# Antibody Fv variants against a HicB-like antitoxin

Target, HicB-like antitoxin of toxin-antitoxin system domain-containing protein: MQKYLVIFEKADNNYSAYSPDIPGCIATGTTRKEAEKNIKEAINLHLEGLTSDGLPAPEPSSSTEYIEV

Starting Fv, with heavy and light chains each numbered sequentially: VH: QVQLVQSGAEVKKPGASVKVSCKASGYTSTGYLIHWVRQAPGQGLEWMGYISMYSGNTSYHQNFKDRVTMTRDTSISTAYMELSRLRSDDTAVYYCAREPHRYSTVRYFDIWGQGTTVTVSS VL: DIVMSQSPSSLSASVGDRVTITCKSSQSVIIKGLGINLLAWYQQKPGKSPKLLIYWASNRASGVPDRFSGSGSGTDFTLTISSLQPEDFATYYCQQGWNGYTFGQGTKLEIK

Computed backbone of the complex, before any changes:
């Protein structure tokens, strides 16, 4: 089971989600939990498409850090 | 040719149900979401919901969630939208539309079916 | 729901004119980390299904002529047709994909 970093952005009353390692894979939701469900489905659809075309999955390579300023 | 082909026009009485089909051809349908959008005569576009051809998961707009059911049959690359307890203001053209999810997860509709006219009258 | 307000509701123009249609969302539709606005434009001719013109605010869909362009960010968006052709007379819709999917009320472009 591969793990991909997901970034969540909250704006107003909604969330967006994307993975830096899977370009073009985005999702939204009215709650954080809904956005998590939707980005997981988007990633699985993307990976299924790559497998169907005989292409490799992207290598997870991103990390995050909060930097004190 | 990549296309979505919908079932034919329907005439219904108030209180009945209608089930519209949307058959995908020219591409592998399981990698995509199928949305349903309707347009009443002389009016704009109204989003109703979607089904994932991959998972079968659905999402319905709150205005339709009590009356709409979206299903799919992956063996024939077909999505269905059923609207129950029809009213005269459900008279509209019903479109299916594809949201691509393959290499580009997108939040727009790249291909639309030809539309299915549903008329609800006494 | 995010309300999408188009302006004008209709306009008349001549072949060769430059036309601008605006769309304003009630909430921001940008994914800031990606710089992607979840905003699309569609063209619909009478009796026909909608056709995608612009996705993510500024990207032209395949087969769409160069005279169509989209711009804007956040809440304020513009569709521009730089030199109208006879086949461009249609109704145009914007659509957001940030919170559900909603369409503007449409802008009808008629020949003068």
């Amino acid at each position: 089971m591969q793990k991909y970093l997901v970034i969540f952005e909250k704006a107003d009353n909604n969330y967006s989600a994307y993975s830096p390692d899977i370009p073009g894979c985005i999702a939204t939701g009215t709650t954080r939990k809904e956005a998590e469900k939707n980005i997981k489905e988007a990633i699985n659809l993307h990976l299924e498409g790559l497998t169907s075309d005989g292409l490799p999955a992207p290598e997870p390579s991103s990390s995050t850090e909060y930097i004190e300023v | 040719q990549v296309q979505l082909v919908q079932s034919g026009a329907e005439v219904k009485k108030p209180g009945a149900s209608v089930k519209v089909s949307c058959k995908a051809s020219g591409y592998t349908s399981t990698g995509y979401l199928i949305h349903w959008v309707r347009q009443a005569p002389g009016q704009g576009l109204e989003w109703m919901g979607y089904i994932s051809m991959y998972s079968g998961n659905t999402s319905y707009h709150q205005n339709f969630k009590d009356r709409v059911t979206m299903t799919r049959d992956t063996s024939i690359s077909t999505a269905y939208m059923e609207l129950s307890r029809l009213r005269s203001d459900d008279t509209a053209v019903y479109y299916c539309a594809r949201e691509p999810h393959r290499y580009s997860t997108v939040r727009y509709f790249d291909i639309w079916g030809q539309g299915t006219t549903v008329t609800v009258s006494s | 729901d995010i309300v999408m307000s188009q302006s004008p509701s209709s306009l008349s123009a001549s072949v060769g004119d430059r036309v601008t249609i605006t769309c304003k969302s009630s909430q921001s539709v940008i994914i800031k980390g990606l710089g992607i606005n979840l905003l699309a434009w569609y063209q619909q001719k009478p009796g026909k299904s909608p056709k995608l013109l612009i996705y993510w605010a500024s990207n032209r869909a395949s087969g769409v002529p160069d005279r169509f362009s989209g711009s804007g960010s956040g809440t304020d968006f513009t569709l521009t047709i730089s030199s109208l052709q006879p086949e461009d007379f249609a109704t145009y819709y914007c659509q957001q994909g940030w919170n559900g999917y909603t369409f503007g009320q449409g802008t009808k472009l008629e020949i003068k």

All structures and effects here come from comparing computer predictions of the interface, and none is measured.

1. What happens with light G33K, at a CDR-L1 glycine whose backbone hydrogen-bonds to target E9? The modelled interaction gets weaker, so the starting design remains the current lead. The mutant cannot be placed reliably on the target, which leaves its contacts unknown. The loop may need a backbone shape that glycine adopts more easily than lysine.

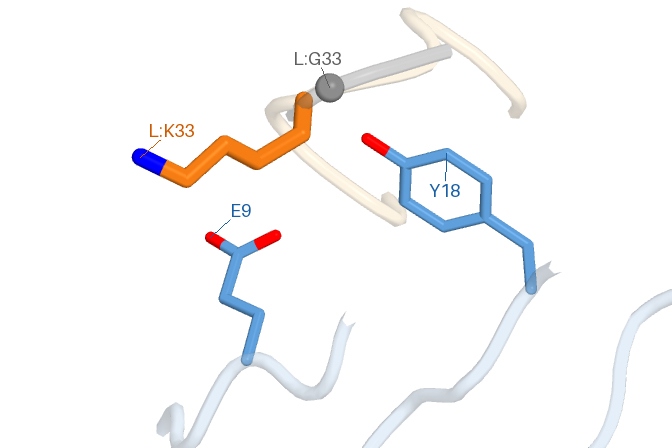
Light G33K is shown with target E9 and Y18, with the old side chain in gray, the new one in orange and target residues in blue. In every panel, a dashed line is a polar contact in that particular model; the discussion ignores those that don't recur across predictions.

2. How does light L34Q fare, replacing a leucine that rests against target Y18? The modelled interaction is about as strong as before, and leucine stays. Glutamine still meets Y18 and hydrogen-bonds to the backbone of target G24. Other contacts come and go, with heavy N57 losing its bond to target E41, so gains and losses may cancel.

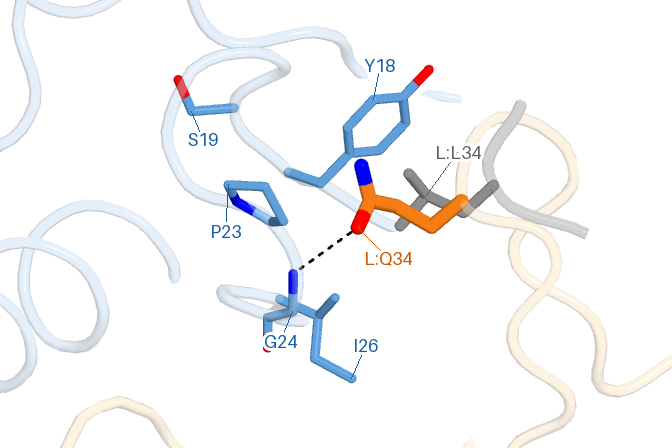
Light L34Q is shown with target Y18, S19, P23, G24 and I26.

3. What does heavy Y54F do, where a CDR-H2 tyrosine lies along the target helix at N44, L45 and E48? The modelled interaction holds steady, and the change is not kept. Phenylalanine covers the same residues, which suggests that the ring makes the contact and the hydroxyl adds little.

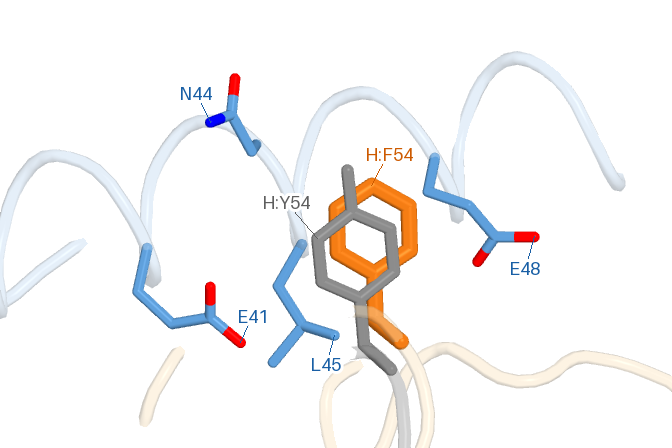
Heavy Y54F appears beside target E41, N44, L45 and E48.

4. What follows from heavy S55P, at a serine hydrogen-bonded to target E41? There is little difference in the modelled interaction, so the current lead stands. Proline gives up the bond and only grazes target L45. The serine's bond seems dispensable, perhaps because heavy S52 and N57 also reach target E41.

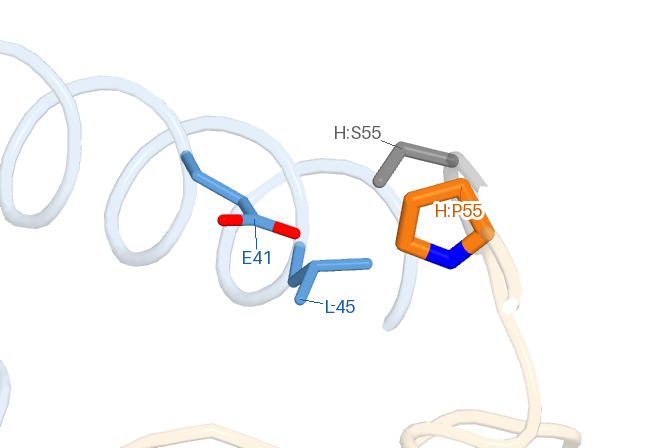
Heavy S55P is drawn with target E41 and L45.

5. What about heavy T105I, where a CDR-H3 threonine touches target I26 and shares a backbone-to-backbone hydrogen bond with target G24? The modelled interaction stays level, and threonine is retained. Isoleucine leaves those partners for target A42 and L45 on the helix. The new nonpolar contact plausibly makes up for what is lost.

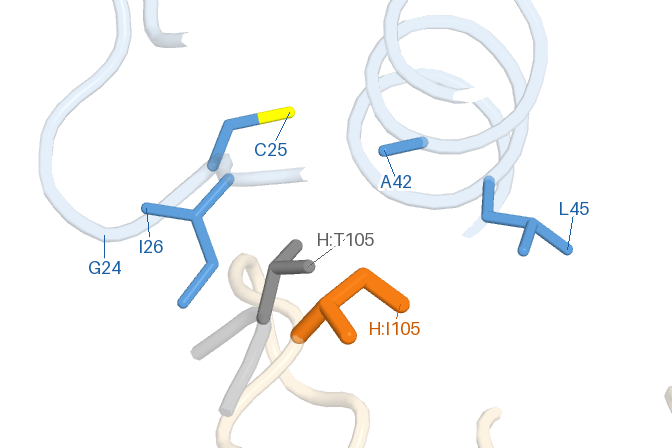
Heavy T105I is shown among target G24, C25, I26, A42 and L45.

6. What comes of light W98F, at a CDR-L3 tryptophan that lies against target N14 and S16 and bonds through its backbone to target N14 and T28? The modelled interaction gets stronger, and this mutant becomes the current lead. Phenylalanine preserves those contacts and adds target A11, while heavy T105 gains a hydrogen bond to the backbone of target I26. The smaller ring probably fits better where this target loop meets the strands.

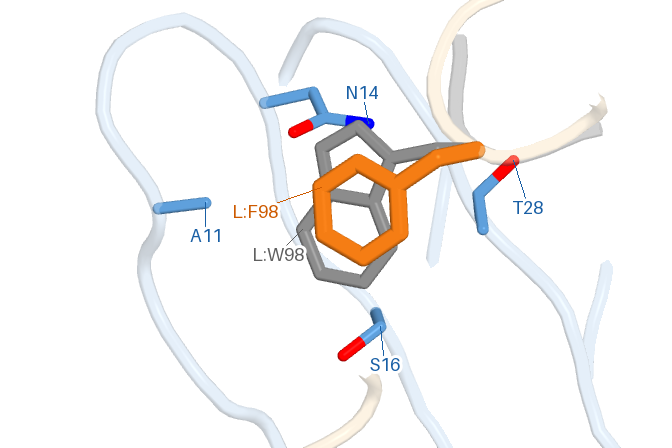
Light W98F appears with target A11, N14, S16 and T28.

7. How does light L38Y compare, replacing a leucine in contact with target I26? It makes the modelled interaction weaker and is dropped. Tyrosine still reaches I26, but light F98 loses its backbone hydrogen bond to target N14. The bulkier side chain may crowd the site and shift CDR-L3.

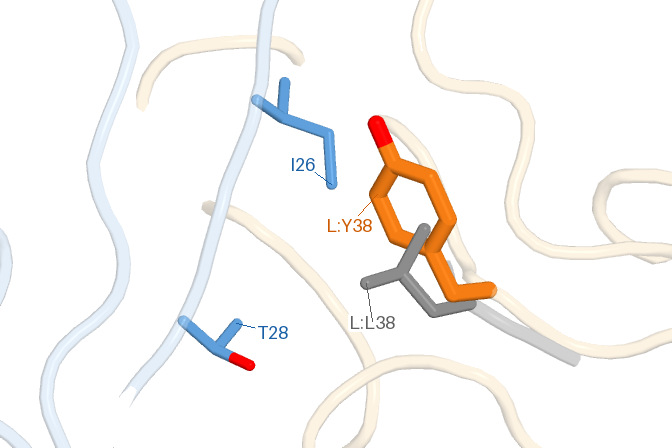
Light L38Y is drawn beside target I26 and T28.

8. What is the effect of heavy R107Q, at a CDR-H3 arginine that leans on target I26 and hydrogen-bonds to target T28? The result is a stronger modelled interaction, and the change joins light W98F in the current lead. Glutamine only brushes target I26, A27 and T28, and elsewhere light Q27 gains a hydrogen bond to target N13. The local contacts do not explain the improvement, though a long, charged arginine may be costly to hold against this uncharged stretch of strand.

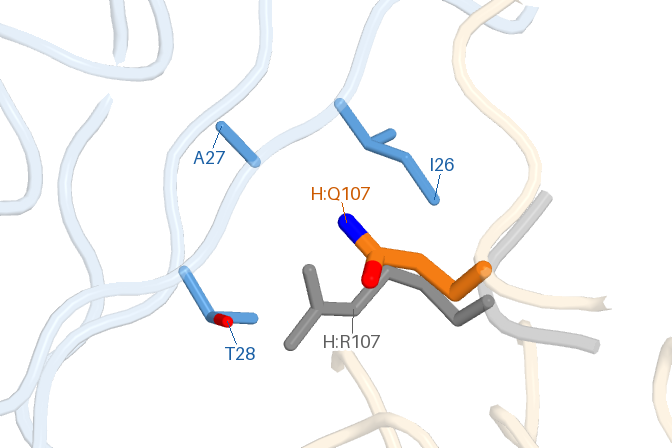
Heavy R107Q is shown with target I26, A27 and T28.

9. What does light L34I do, moving the branch point of the side chain that touches target Y18? The modelled interaction is essentially unchanged, and the current lead keeps leucine. Isoleucine also contacts Y18, although heavy R102 and S104 draw away from target G49 and G24, respectively. Since glutamine fares similarly, the position seems to accept various medium-sized side chains.

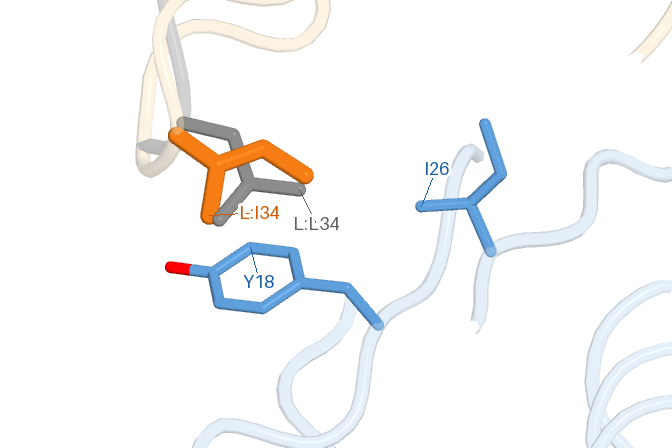
Light L34I appears next to target Y18 and I26.

10. How does light Q27W turn out, at the glutamine now hydrogen-bonded to target N13? The modelled interaction weakens, so glutamine stays. Tryptophan loses the bond and makes only glancing contact with target D12 and N13. This polar loop probably offers a large ring little to replace the amide's hydrogen bond.

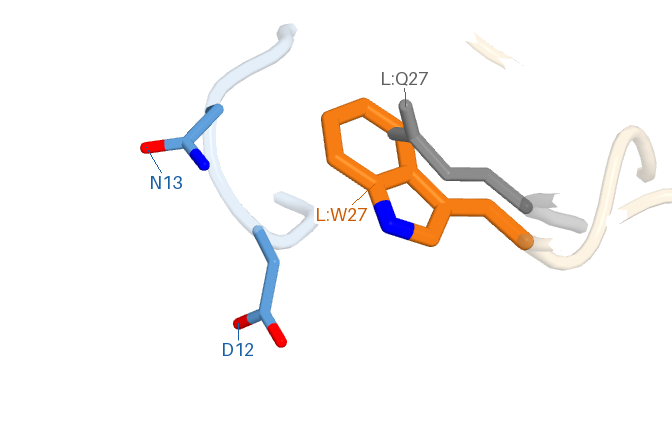
Light Q27W is drawn with target D12 and N13.

11. What happens with light L38N, where the current lead's leucine lightly touches target I26 and T28? This mutant has a weaker modelled interaction and is set aside. Asparagine finds no consistent target partner, and light Q27 loses its bond to target N13, despite a new one from heavy T105 to the backbone of target G24. Together with the tyrosine result, this suggests that both leucine's size and its nonpolar character matter.

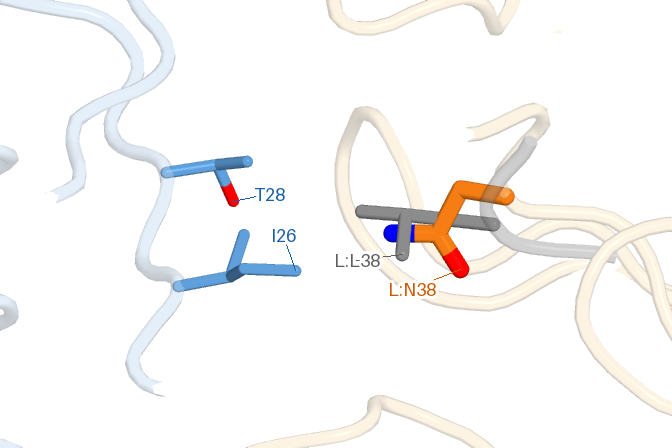
Light L38N is shown beside target I26 and T28.

12. What about light K32V, at a lysine whose backbone hydrogen-bonds to target E9? The strength of the modelled interaction hardly moves, and lysine remains. Valine makes the same backbone bond, so the positive charge apparently contributes little, even with a glutamate nearby.

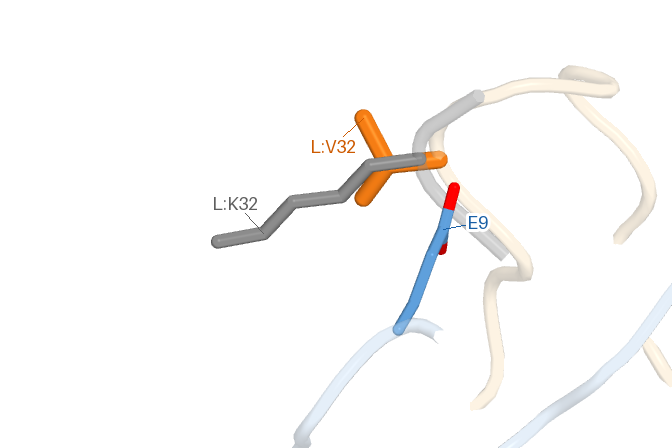
Light K32V appears with target E9.

13. What results from heavy Y32F, at a CDR-H1 tyrosine with no lasting contact to the target? The modelled interaction is much the same, and the change is not carried forward. Phenylalanine does not engage the target either, which probably explains the small effect. Heavy R102 loses contact with target G49 at no evident cost.

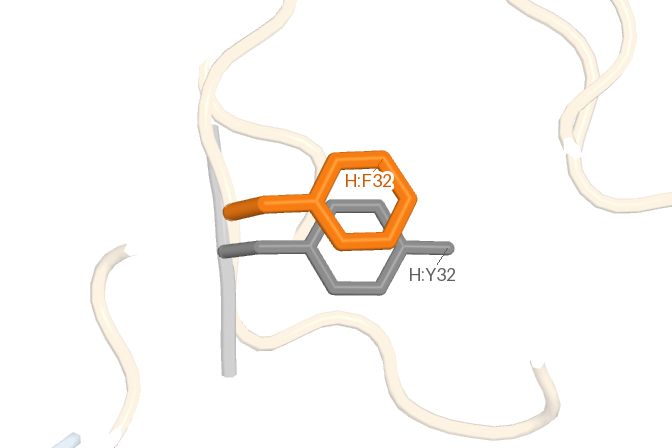
Heavy Y32F is shown with no target residue close enough to draw.

14. How does light I31V fare, shortening a CDR-L1 isoleucine that sits against target S16, Y18 and I26? The modelled interaction grows stronger, making this mutant the current lead. Valine keeps S16 and Y18 but lets go of I26. Heavy L33 now meets target L45, the backbone of heavy H101 hydrogen-bonds to target H46, and heavy Q107 bonds to the backbone of target I26, while heavy Y103 leaves target G49. Removing a methyl group may let the heavy chain settle more closely.

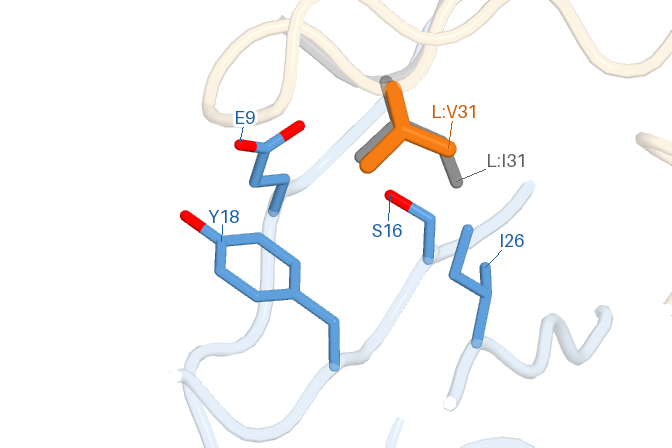
Light I31V is drawn among target E9, S16, Y18 and I26.

15. What does heavy Y54W do, enlarging the ring that covers target N44, L45 and E48? It leaves the modelled interaction about where it is, and tyrosine stays. Tryptophan extends the contact to target E41, and heavy N57 gains a hydrogen bond to that residue, without a clear benefit. With phenylalanine also comparable, an aromatic face seems sufficient here.

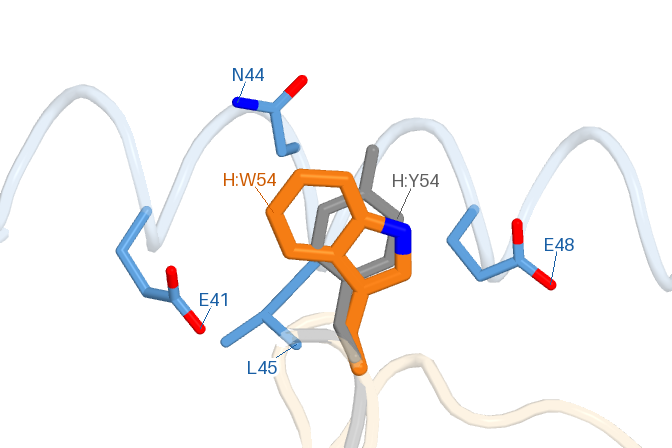
Heavy Y54W appears beside target E41, N44, L45 and E48.

16. What comes of heavy Q107R, restoring arginine where glutamine now hydrogen-bonds to the backbone of target I26? The modelled interaction gets much weaker, and the current lead keeps glutamine. Arginine bonds to target T28 instead. Heavy T105 picks up a bond to the I26 backbone, but heavy H101 loses its bond to target H46. As in mutant 8, the shorter, neutral side chain is preferred, possibly because arginine keeps CDR-H3 from seating closely.

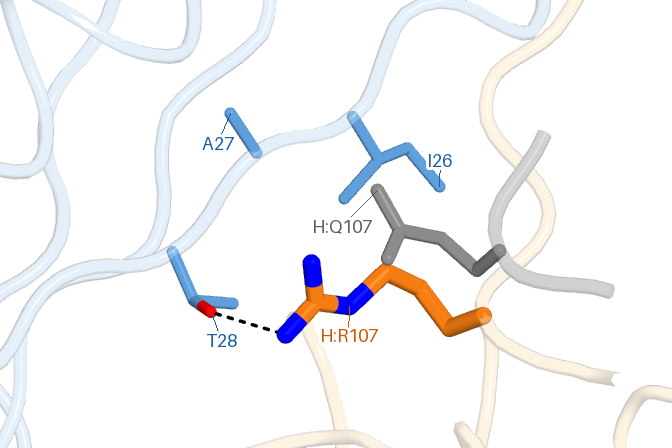
Heavy Q107R is shown with target I26, A27 and T28.

The best design overall combines light I31V, light W98F and heavy R107Q. Its modelled interaction is much stronger than that of the starting design, and its interface is predicted with confidence.

Final Fv: VH: QVQLVQSGAEVKKPGASVKVSCKASGYTSTGYLIHWVRQAPGQGLEWMGYISMYSGNTSYHQNFKDRVTMTRDTSISTAYMELSRLRSDDTAVYYCAREPHRYSTVQYFDIWGQGTTVTVSS VL: DIVMSQSPSSLSASVGDRVTITCKSSQSVIVKGLGINLLAWYQQKPGKSPKLLIYWASNRASGVPDRFSGSGSGTDFTLTISSLQPEDFATYYCQQGFNGYTFGQGTKLEIK

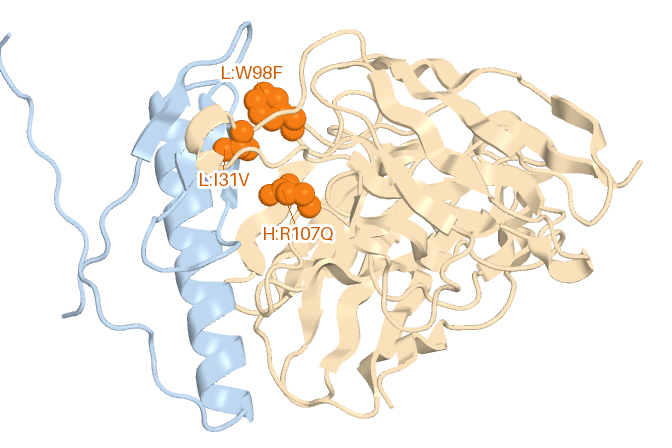
The whole final complex is shown with the target in pale blue, the binder in pale orange and the side chains that differ from the start as orange spheres.

What does this target want from a binder? Along its strands and the adjoining loop, the predictions favor side chains of moderate size: light V31 against target S16 and Y18, light F98 against target A11, N14 and S16, and nonpolar light L38 against target I26. They also favor neutral amides at heavy Q107, for the backbone of target I26, and at light Q27, for target N13. Backbone hydrogen bonds join light K32 and G33 to target E9, and light F98 to target N14 and T28.

On the target's helical face, the predicted interface uses an aromatic ring at heavy 54, with heavy L33 and H101 also gathered around target L45. Heavy S52 and S55 offer hydroxyls to target E41, while target D53 takes a salt bridge from heavy R102 and a hydrogen bond from heavy Y103.

The predictions tolerate the changes tried at light 32 and 34 and at heavy 32, 54, 55 and 105. They disfavor lysine at light 33, tryptophan at light 27, tyrosine or asparagine at light 38 and, most of all, arginine at heavy 107.